The site on transcription factor E from a Nanoarchaeota archaeon poses a mixed chemical problem: a binder must cover exposed aromatic rings while accommodating the charged and polar groups among them. The candidate is a 65-residue minibinder that approaches with two helices. All structures and binding changes here are computed predictions, with no laboratory measurement behind them.

Target sequence: MLNDFLKEVVIIIVGKQAEDIADLLHSPKYVNEFIIAKKLGITINQTRNILYKISNYGLVSFIRKKDKKKGWYTYFWKIDVIKSLDFLKNVLLKKIEQINYQIKSRETKQFYICERCNVEFNEENALLKDFTCNECGGIFTMRDNTKLLRELKRNLDKFNKKLELVEEEIKKS

Starting binder: NPSSNMTPEERQLVRPIALQRAEELADMRAYIARQRSSGEEVDEEDIELFRLFYREFRELLRMLA

Folding the sequences together gives this model.
């Protein structure tokens, strides 16, 4: 569950190709960047590029360790699990807000459609056009929102359940 | 334009990586010079790491050109 959420965060920011970073950085310890590059099958330059993209969202950090004899630094990286889960929570809250707005609009307003052009109008704009399409001359029909509302409410339930699971993971961290 | 494949956002990320690589190479070069001036050998693993970082630095410069 947690690992799947962290993969989703990486996919949102960087893309599917880097999702396996979540498996390596799930650990409470900082991870050597050579190990990350080897796991992903990419160069050190490419690895740093990906990690800096995630770092721009504040979701990963690095430390460097200096070898006292040799004098150069080695880079180690770690994901911030709590901040990453908060990022996903905010993404879900925005999606939930958008769906709720669409449900309210469809429950309180009537919409009209030109079936030939497949273009939808709100009631005010349909009235201004005398329910007649400028492009094809067709008469608007009333849009039946029953199927759309059912799908929106189904999706809302899915996102609300996912949000609950993310919030539980935040409490465990 | 040879760099037309890189977005401005991508170029912004590559530049600091190139600077970090340059600093790493300078530190490695200083270590290698110290070891050789004192008559000590440098581990082959450290020489191979230097070569790897130098190769990757050259690639970053090509991307920025």
């Amino acid at each position: 569950m947690l690992n799947d959420f962290l993969k989703e965060v990486v996919i949102i920011i960087v893309g599917k190709q880097a999702e396996d970073i979540a498996d390596l950085l799930h650990s409470p310890k900082y991870v050597n960047e050579f190990i990350i590059a080897k796991k992903l099958g990419i160069t050190i330059n490419q690895t740093r590029n990906i990690l800096y993209k995630i770092s721009n969202y504040g979701l990963v950090s690095f430390i460097r360790k200096k070898d006292k004899k040799k004098g150069w630094y080695t880079y180690f990286w770690k994901i911030d699990v709590i901040k990453s889960l908060d990022f996903l929570k905010n993404v879900l809250l925005k999606k939930i807000e958008q769906i709720n707005y669409q449900i309210k609009s469809r429950e309180t307003k009537q919409f009209y459609i030109c079936e030939r052009c497949n273009v939808e109008f709100n009631e005010e704009n349909a009235l201004l056009k005398d329910f007649t399409c400028n492009e094809c001359g067709g008469i608007f029909t009333m849009r039946d929102n029953t199927k759309l509302l059912r799908e929106l409410k189904r999706n809302l339930d899915k996102f609300n359940k996912k949000l609950e699971l993310v919030e539980e993971e935040i409490k465990k961290s | 334009n040879p760099s037309s494949n890189m977005t401005p956002e991508e170029r912004q990320l590559v530049r600091p990586i190139a600077l970090q690589r340059a600093e790493e190479l300078a530190d490695m070069r200083a270590y290698i010079a110290r070891q050789r001036s004192s008559g000590e050998e440098v581990d082959e693993e450290d020489i191979e790491l230097f070569r790897l970082f130098y190769r990757e630095f050259r690639e970053l410069l090509r991307m920025l050109a």

Each variant edits the binder and is compared with its parent, the best design so far.

The first variant has histidine in place of Pro16, leucine in place of Ile17 and glutamine in place of Leu52. Of the old residues, only Ile17 steadily touches the target, at Arg48, Asn49 and Tyr52. The model says these edits greatly strengthen the interface, and the variant becomes the parent. Leu17 keeps those contacts, His16 rests against target Tyr52, and Gln52 grazes target Ile44. Binder Leu13 also reaches target Asn49, and binder Gln20 hydrogen-bonds to target Tyr75. Removing a helical proline and covering more of Tyr52 may both help, but no edit is isolated.

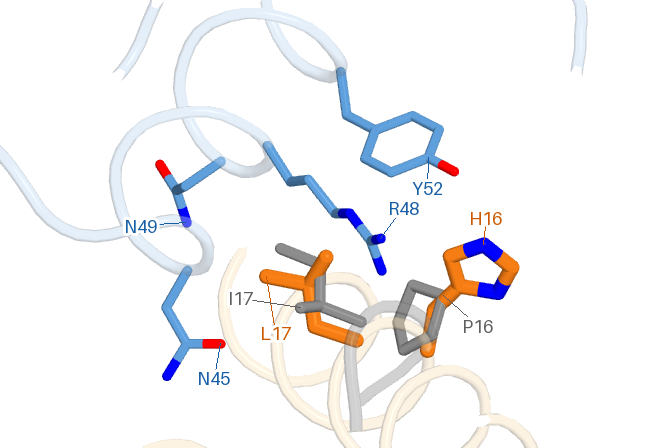
Leucine in place of Ile17 and histidine in place of Pro16 near target Arg48, Asn49 and Tyr52, with old side chains gray, new ones orange and target residues blue. Only one of the repeated predictions is pictured each time, with dashes for its possible hydrogen bonds; the text follows the consensus of the predictions, so the two can differ.

Arginine in place of Glu24 reverses the charge of a first-helix residue that forms a salt bridge with target Arg48. With this edit, predicted binding suffers badly. No reliable bound arrangement emerges, probably because attraction to Arg48 has become repulsion.

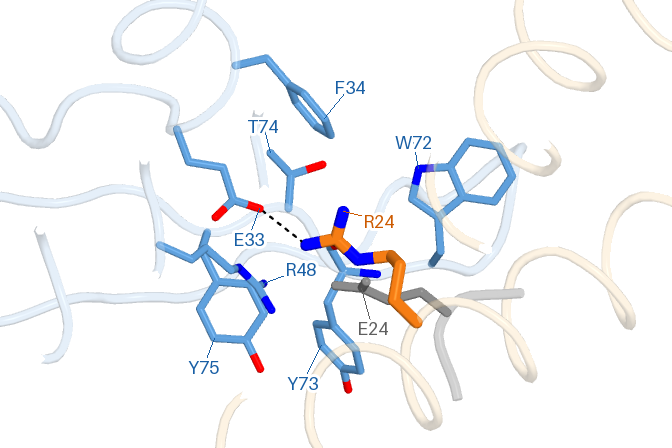
Arginine in place of Glu24, near target Arg48, Trp72 and Tyr75.

Glutamine in place of Tyr31 exchanges a ring lying against target Lys69, Lys70 and Trp72 for an amide. This binder should bind far less avidly than the parent. Its placement is uncertain, but glutamine plausibly offers too little surface to the tryptophan and the lysines' carbon chains.

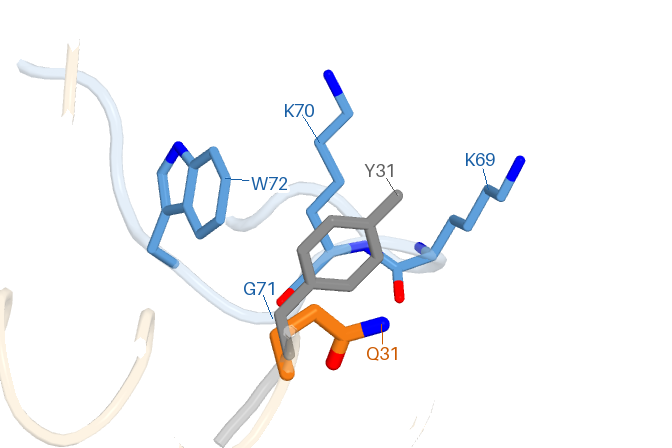
Glutamine in place of Tyr31, overlaid on the parent's pose near target Lys69, Lys70 and Trp72.

The next variant has alanine in place of Leu17, phenylalanine in place of Met28 and methionine in place of Phe53. In the parent, Leu17 touches target Arg48, Asn49 and Tyr52, Met28 touches target Trp72, and Phe53 covers target Phe34 and Ile44. The prediction is a much weaker hit than the parent. The model cannot place it confidently. Reshaping these nonpolar contacts may spoil the fit, though their separate effects are unknown.

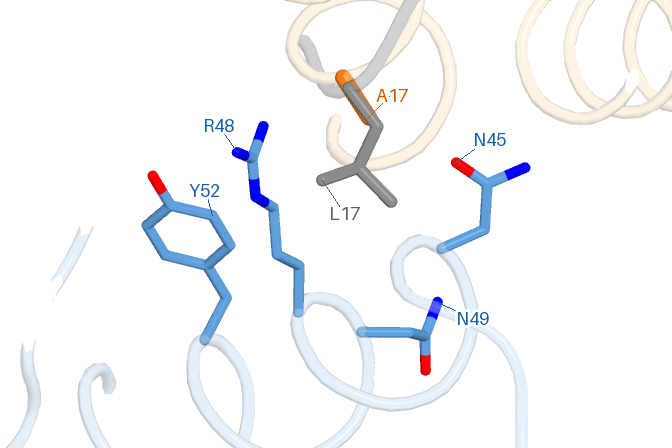
Alanine in place of Leu17, overlaid on the parent's pose near target Arg48, Asn49 and Tyr52.

Tyrosine in place of Leu17 and histidine in place of Phe53 revisit those patches, alongside isoleucine in place of Leu49, which touches target Phe34 and Trp72. In predicted binding, the advantage goes to the parent by a wide margin. The new contacts are unresolved; extra bulk, polarity or altered branching could each disturb the packing.

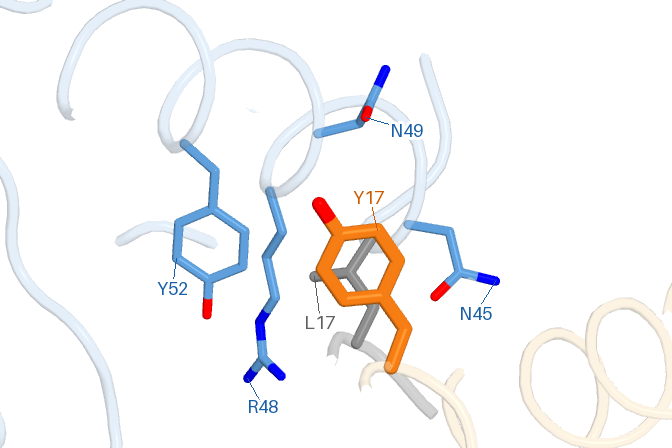
Tyrosine in place of Leu17, near target Arg48, Asn49 and Tyr52.

Aspartate in place of Glu56 shortens a second-helix acid that lies along target Thr43, Ile44 and Asn45 and hydrogen-bonds to the backbone of the latter two. This edit is expected to yield a much looser binder. Asp56 merely rests against Asn45, without the hydrogen bonds. Since the charge is unchanged, reach is the likely problem.

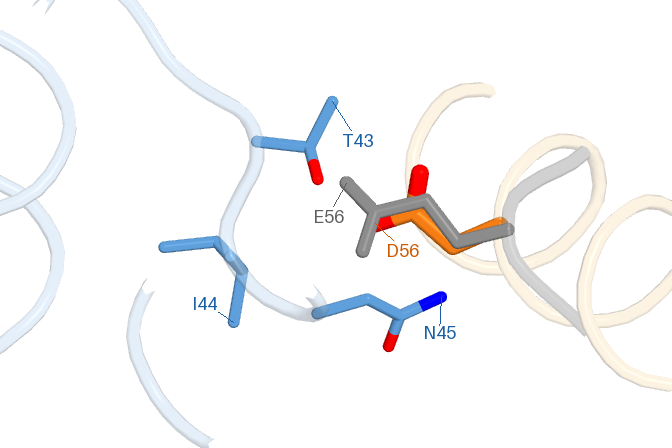
Aspartate in place of Glu56, near target Thr43, Ile44 and Asn45.

Aspartate in place of Glu24 shortens the salt-bridge partner of target Arg48. According to the model, this greatly weakens the interface. The binder has no dependable placement, suggesting that the negative charge needs glutamate's length to meet the arginine.

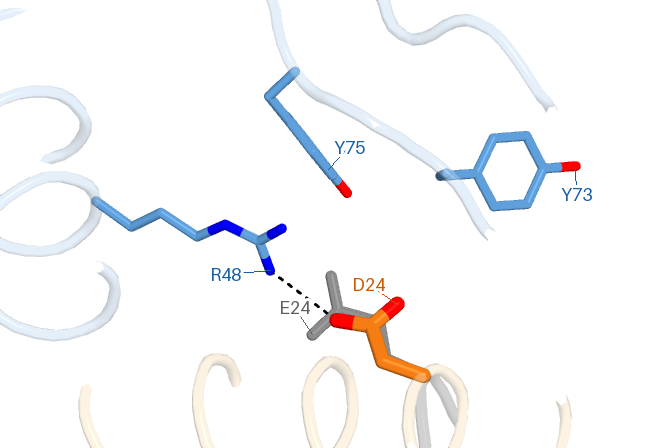
Aspartate in place of Glu24, near target Arg48, Tyr73 and Tyr75.

Glycine in place of Ser3, aspartate in place of Glu10 and glutamate in place of Gln35 alter a loop residue and two first-helix residues, none steadily touching the target. With these edits, predicted binding improves, and all three pass into the new parent. Asp10 forms a salt bridge with target Lys53, while the others still make no lasting contact. That bridge is a plausible cause, although the combination cannot establish it.

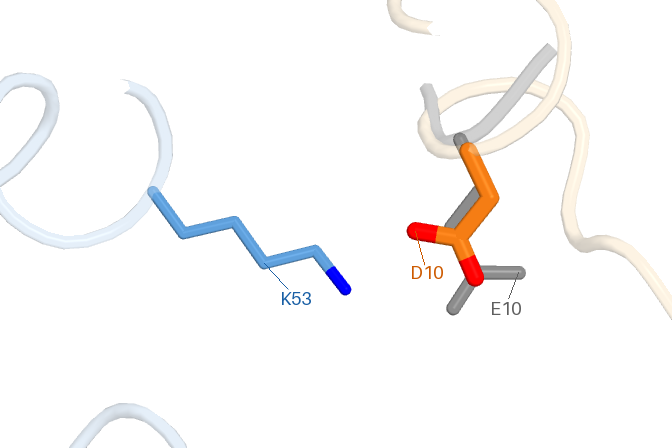
Aspartate in place of Glu10, near target Lys53.

Another variant has glutamate in place of Leu17, aspartate in place of Met28 and histidine in place of Tyr31. The leucine lies against target Arg48, Asn49 and Tyr52; the others share target Trp72, with Tyr31 also touching target Lys70. This binder should hold the target much less avidly than its parent. No clear docking emerges, perhaps because acids are costly to bury where nonpolar side chains sat.

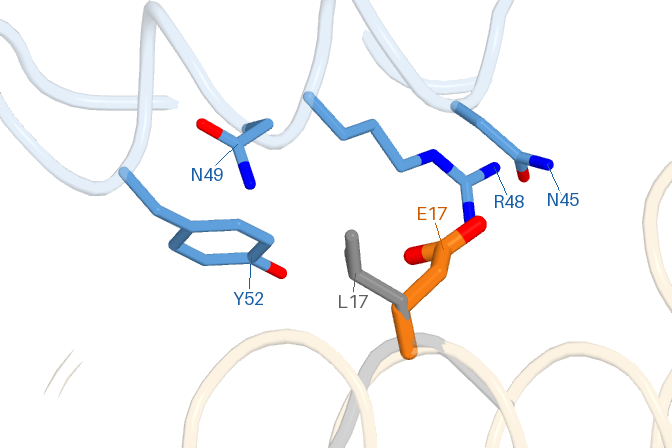
Glutamate in place of Leu17, overlaid on the parent's pose near target Arg48, Asn49 and Tyr52.

Glutamate in place of Gln20 comes with aspartate in place of Glu24 and asparagine in place of Asp27. Gln20 hydrogen-bonds to target Arg48, Tyr52 and Tyr75, Glu24 pairs with that arginine, and Asp27 touches target Trp72. The result is a far weaker predicted hit than the parent. Glu20 takes over the salt bridge and keeps the tyrosine bonds, while Asp24 only brushes the target. Asn27 and binder Arg34 hydrogen-bond to the target backbone at Gly71 and Lys69, respectively. These gains apparently cannot offset the shorter acid at 24, already unfavorable alone.

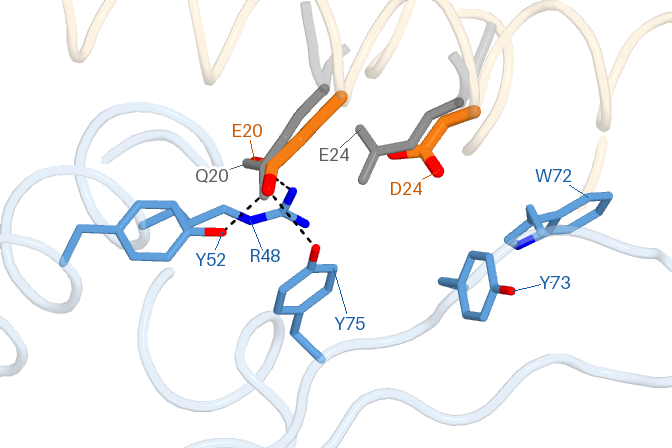
Glutamate in place of Gln20 and aspartate in place of Glu24, near target Arg48, Tyr52 and Tyr75.

Next come glutamine in place of Asp10, isoleucine in place of Gln20 and tryptophan in place of Glu59. Asp10 pairs with target Lys53, Gln20 bonds to target Arg48, Tyr52 and Tyr75, and Glu59 skims target Asn45. The computed comparison strongly favors the parent. The variant's contacts are uncertain. Isoleucine's inability to form side-chain hydrogen bonds may contribute, as may the lost charges or added bulk.

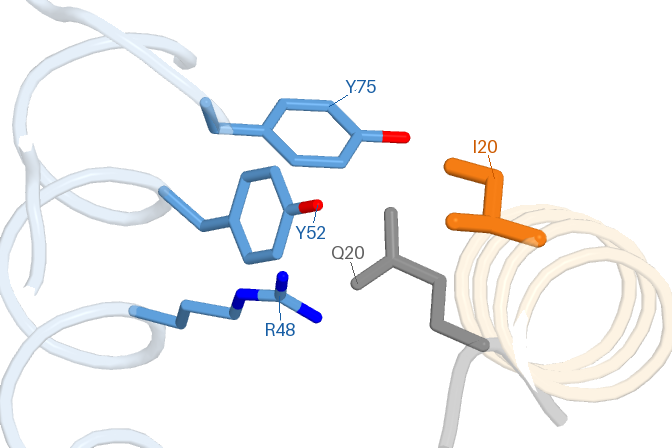
Isoleucine in place of Gln20, near target Arg48, Tyr52 and Tyr75.

Valine in place of Met28 and tryptophan in place of Tyr31 change neighbors of target Trp72, while glutamine in place of Glu56 changes the partner of the target backbone at Ile44 and Asn45. Together they yield a much looser binder in the prediction. Its position is unresolved. An amide may accept backbone hydrogen bonds less well than a carboxylate, but altered packing could also be responsible.

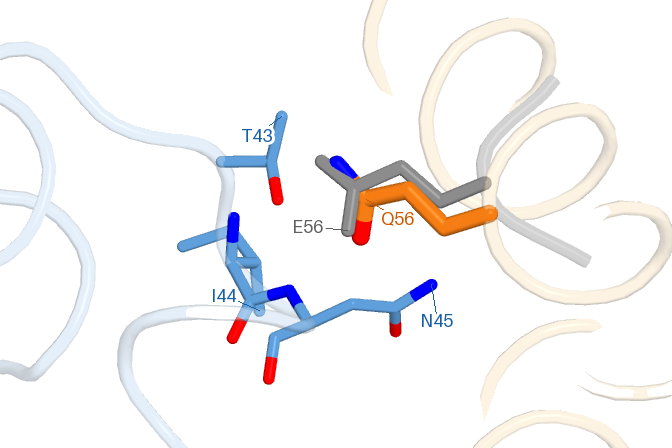
Glutamine in place of Glu56, near target Thr43, Ile44 and Asn45.

Lysine in place of Arg21 accompanies tyrosine in place of Glu24 and glutamate in place of Asp27. Arg21 hydrogen-bonds to target Asn45 and sits near target Arg48, which pairs with Glu24; Asp27 touches target Trp72. The model says the interface weakens sharply. It finds no convincing arrangement, and losing the salt bridge is a likely contributor, given the other edits at 24.

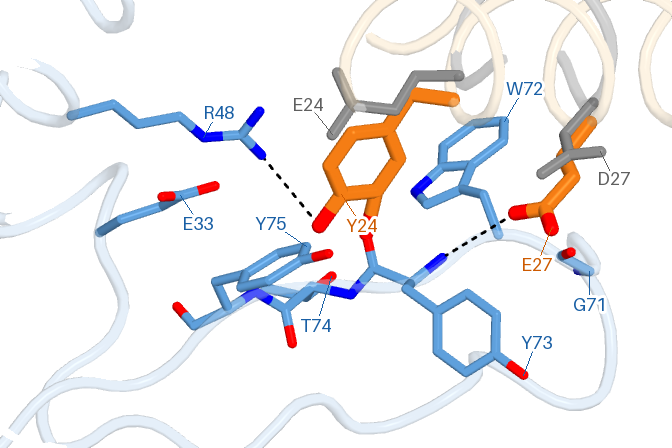
Tyrosine in place of Glu24 and glutamate in place of Asp27, near target Arg48, Trp72 and Tyr73.

Glutamine in place of Glu24 gives target Arg48 a neutral partner of similar size. Here, predicted binding suffers greatly. Gln24 hydrogen-bonds to Arg48 and the backbone of target Tyr73, and binder Arg21 reaches target Ile44. However, binder Asp10 loses its bridge to target Lys53, and binder Leu49 leaves target Trp72. Hydrogen bonding seems a poor substitute for charge at 24.

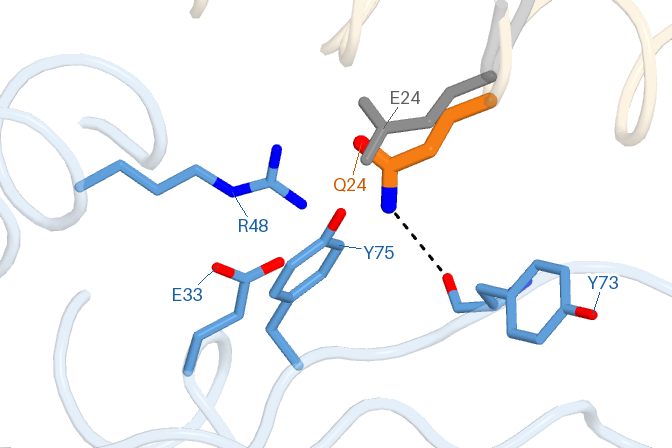
Glutamine in place of Glu24, near target Arg48 and Tyr73.

Alanine in place of Glu41 trims a loop residue with no steady target contact. This binder should bind about as avidly as the parent, which is retained. Ala41 also makes no lasting contact, probably explaining the indifference.

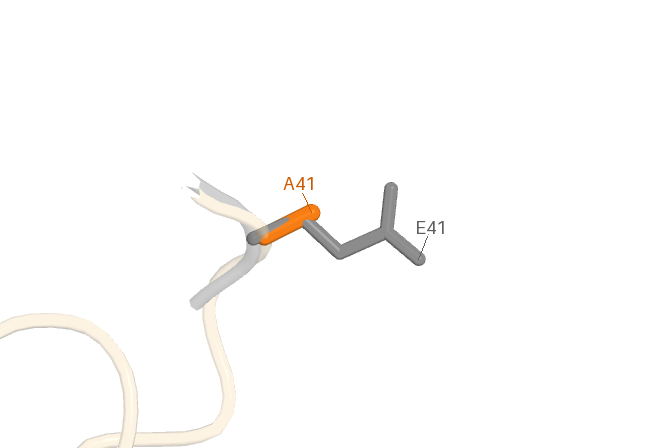
Alanine in place of Glu41, with no target residue close enough to draw.

Threonine in place of Arg21 puts a small, neutral side chain where arginine bonds to target Asn45 near target Arg48. The variant is a stronger predicted hit and becomes the parent. Thr21 keeps the Asn45 bond. Binder Phe53 gains contact with target Ile44, and binder Glu56 bonds to Asn45 through its side chain instead of its backbone. Binder Gln20 loses its Arg48 bond and its packing against target Tyr52. Relief of repulsion between the arginines is the likely benefit.

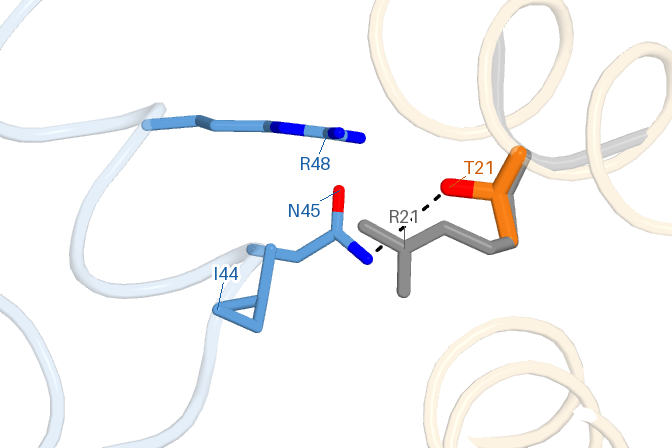
Threonine in place of Arg21, near target Ile44, Asn45 and Arg48.

Phenylalanine in place of Asp27 puts a ring where an acid touches target Trp72. Against the parent, predicted binding is roughly a tie, and the edit is not kept. Phe27 spreads across target Gly71, Trp72 and Tyr73; the contacts do not explain why this brings no gain.

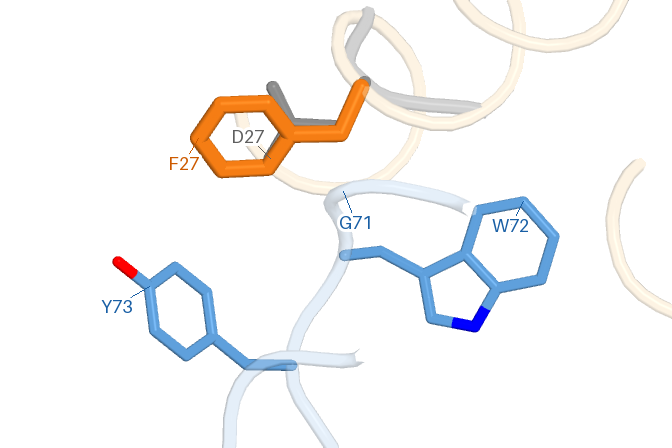
Phenylalanine in place of Asp27, near target Gly71, Trp72 and Tyr73.

The best design overall carries Gly3, Asp10, His16, Leu17, Thr21, Glu35 and Gln52, and is predicted to bind far better than the start, with a confidently modelled interface.

Final binder: NPGSNMTPEDRQLVRHLALQTAEELADMRAYIARERSSGEEVDEEDIELFRQFYREFRELLRMLA

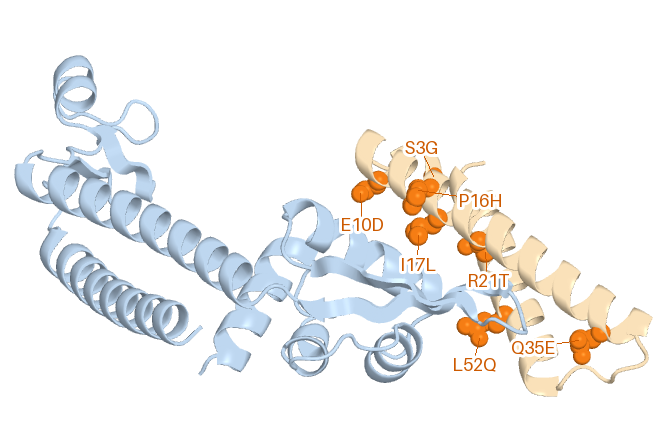
The final complex, with the target pale blue, the binder pale orange and side chains that differ from the start as orange spheres.

The predictions favor glutamate at binder position 24, with both the charge and reach for target Arg48, and at 56, reaching the target backbone at Ile44 and Asn45. They favor tyrosine at 31 against target Lys70 and Trp72, and a small, neutral hydrogen-bonding residue at 21.

Combined edits give less direct support to nonpolar binder residues at 17, 28, 49 and 53, glutamine at 20, histidine at 16 and aspartate at 10. Positions 27 and 41 each tolerate a very different side chain. The changes to avoid are positive charge near target Arg48, a shorter acid at 24 or 56, a neutral residue at 24 and loss of the ring at 31.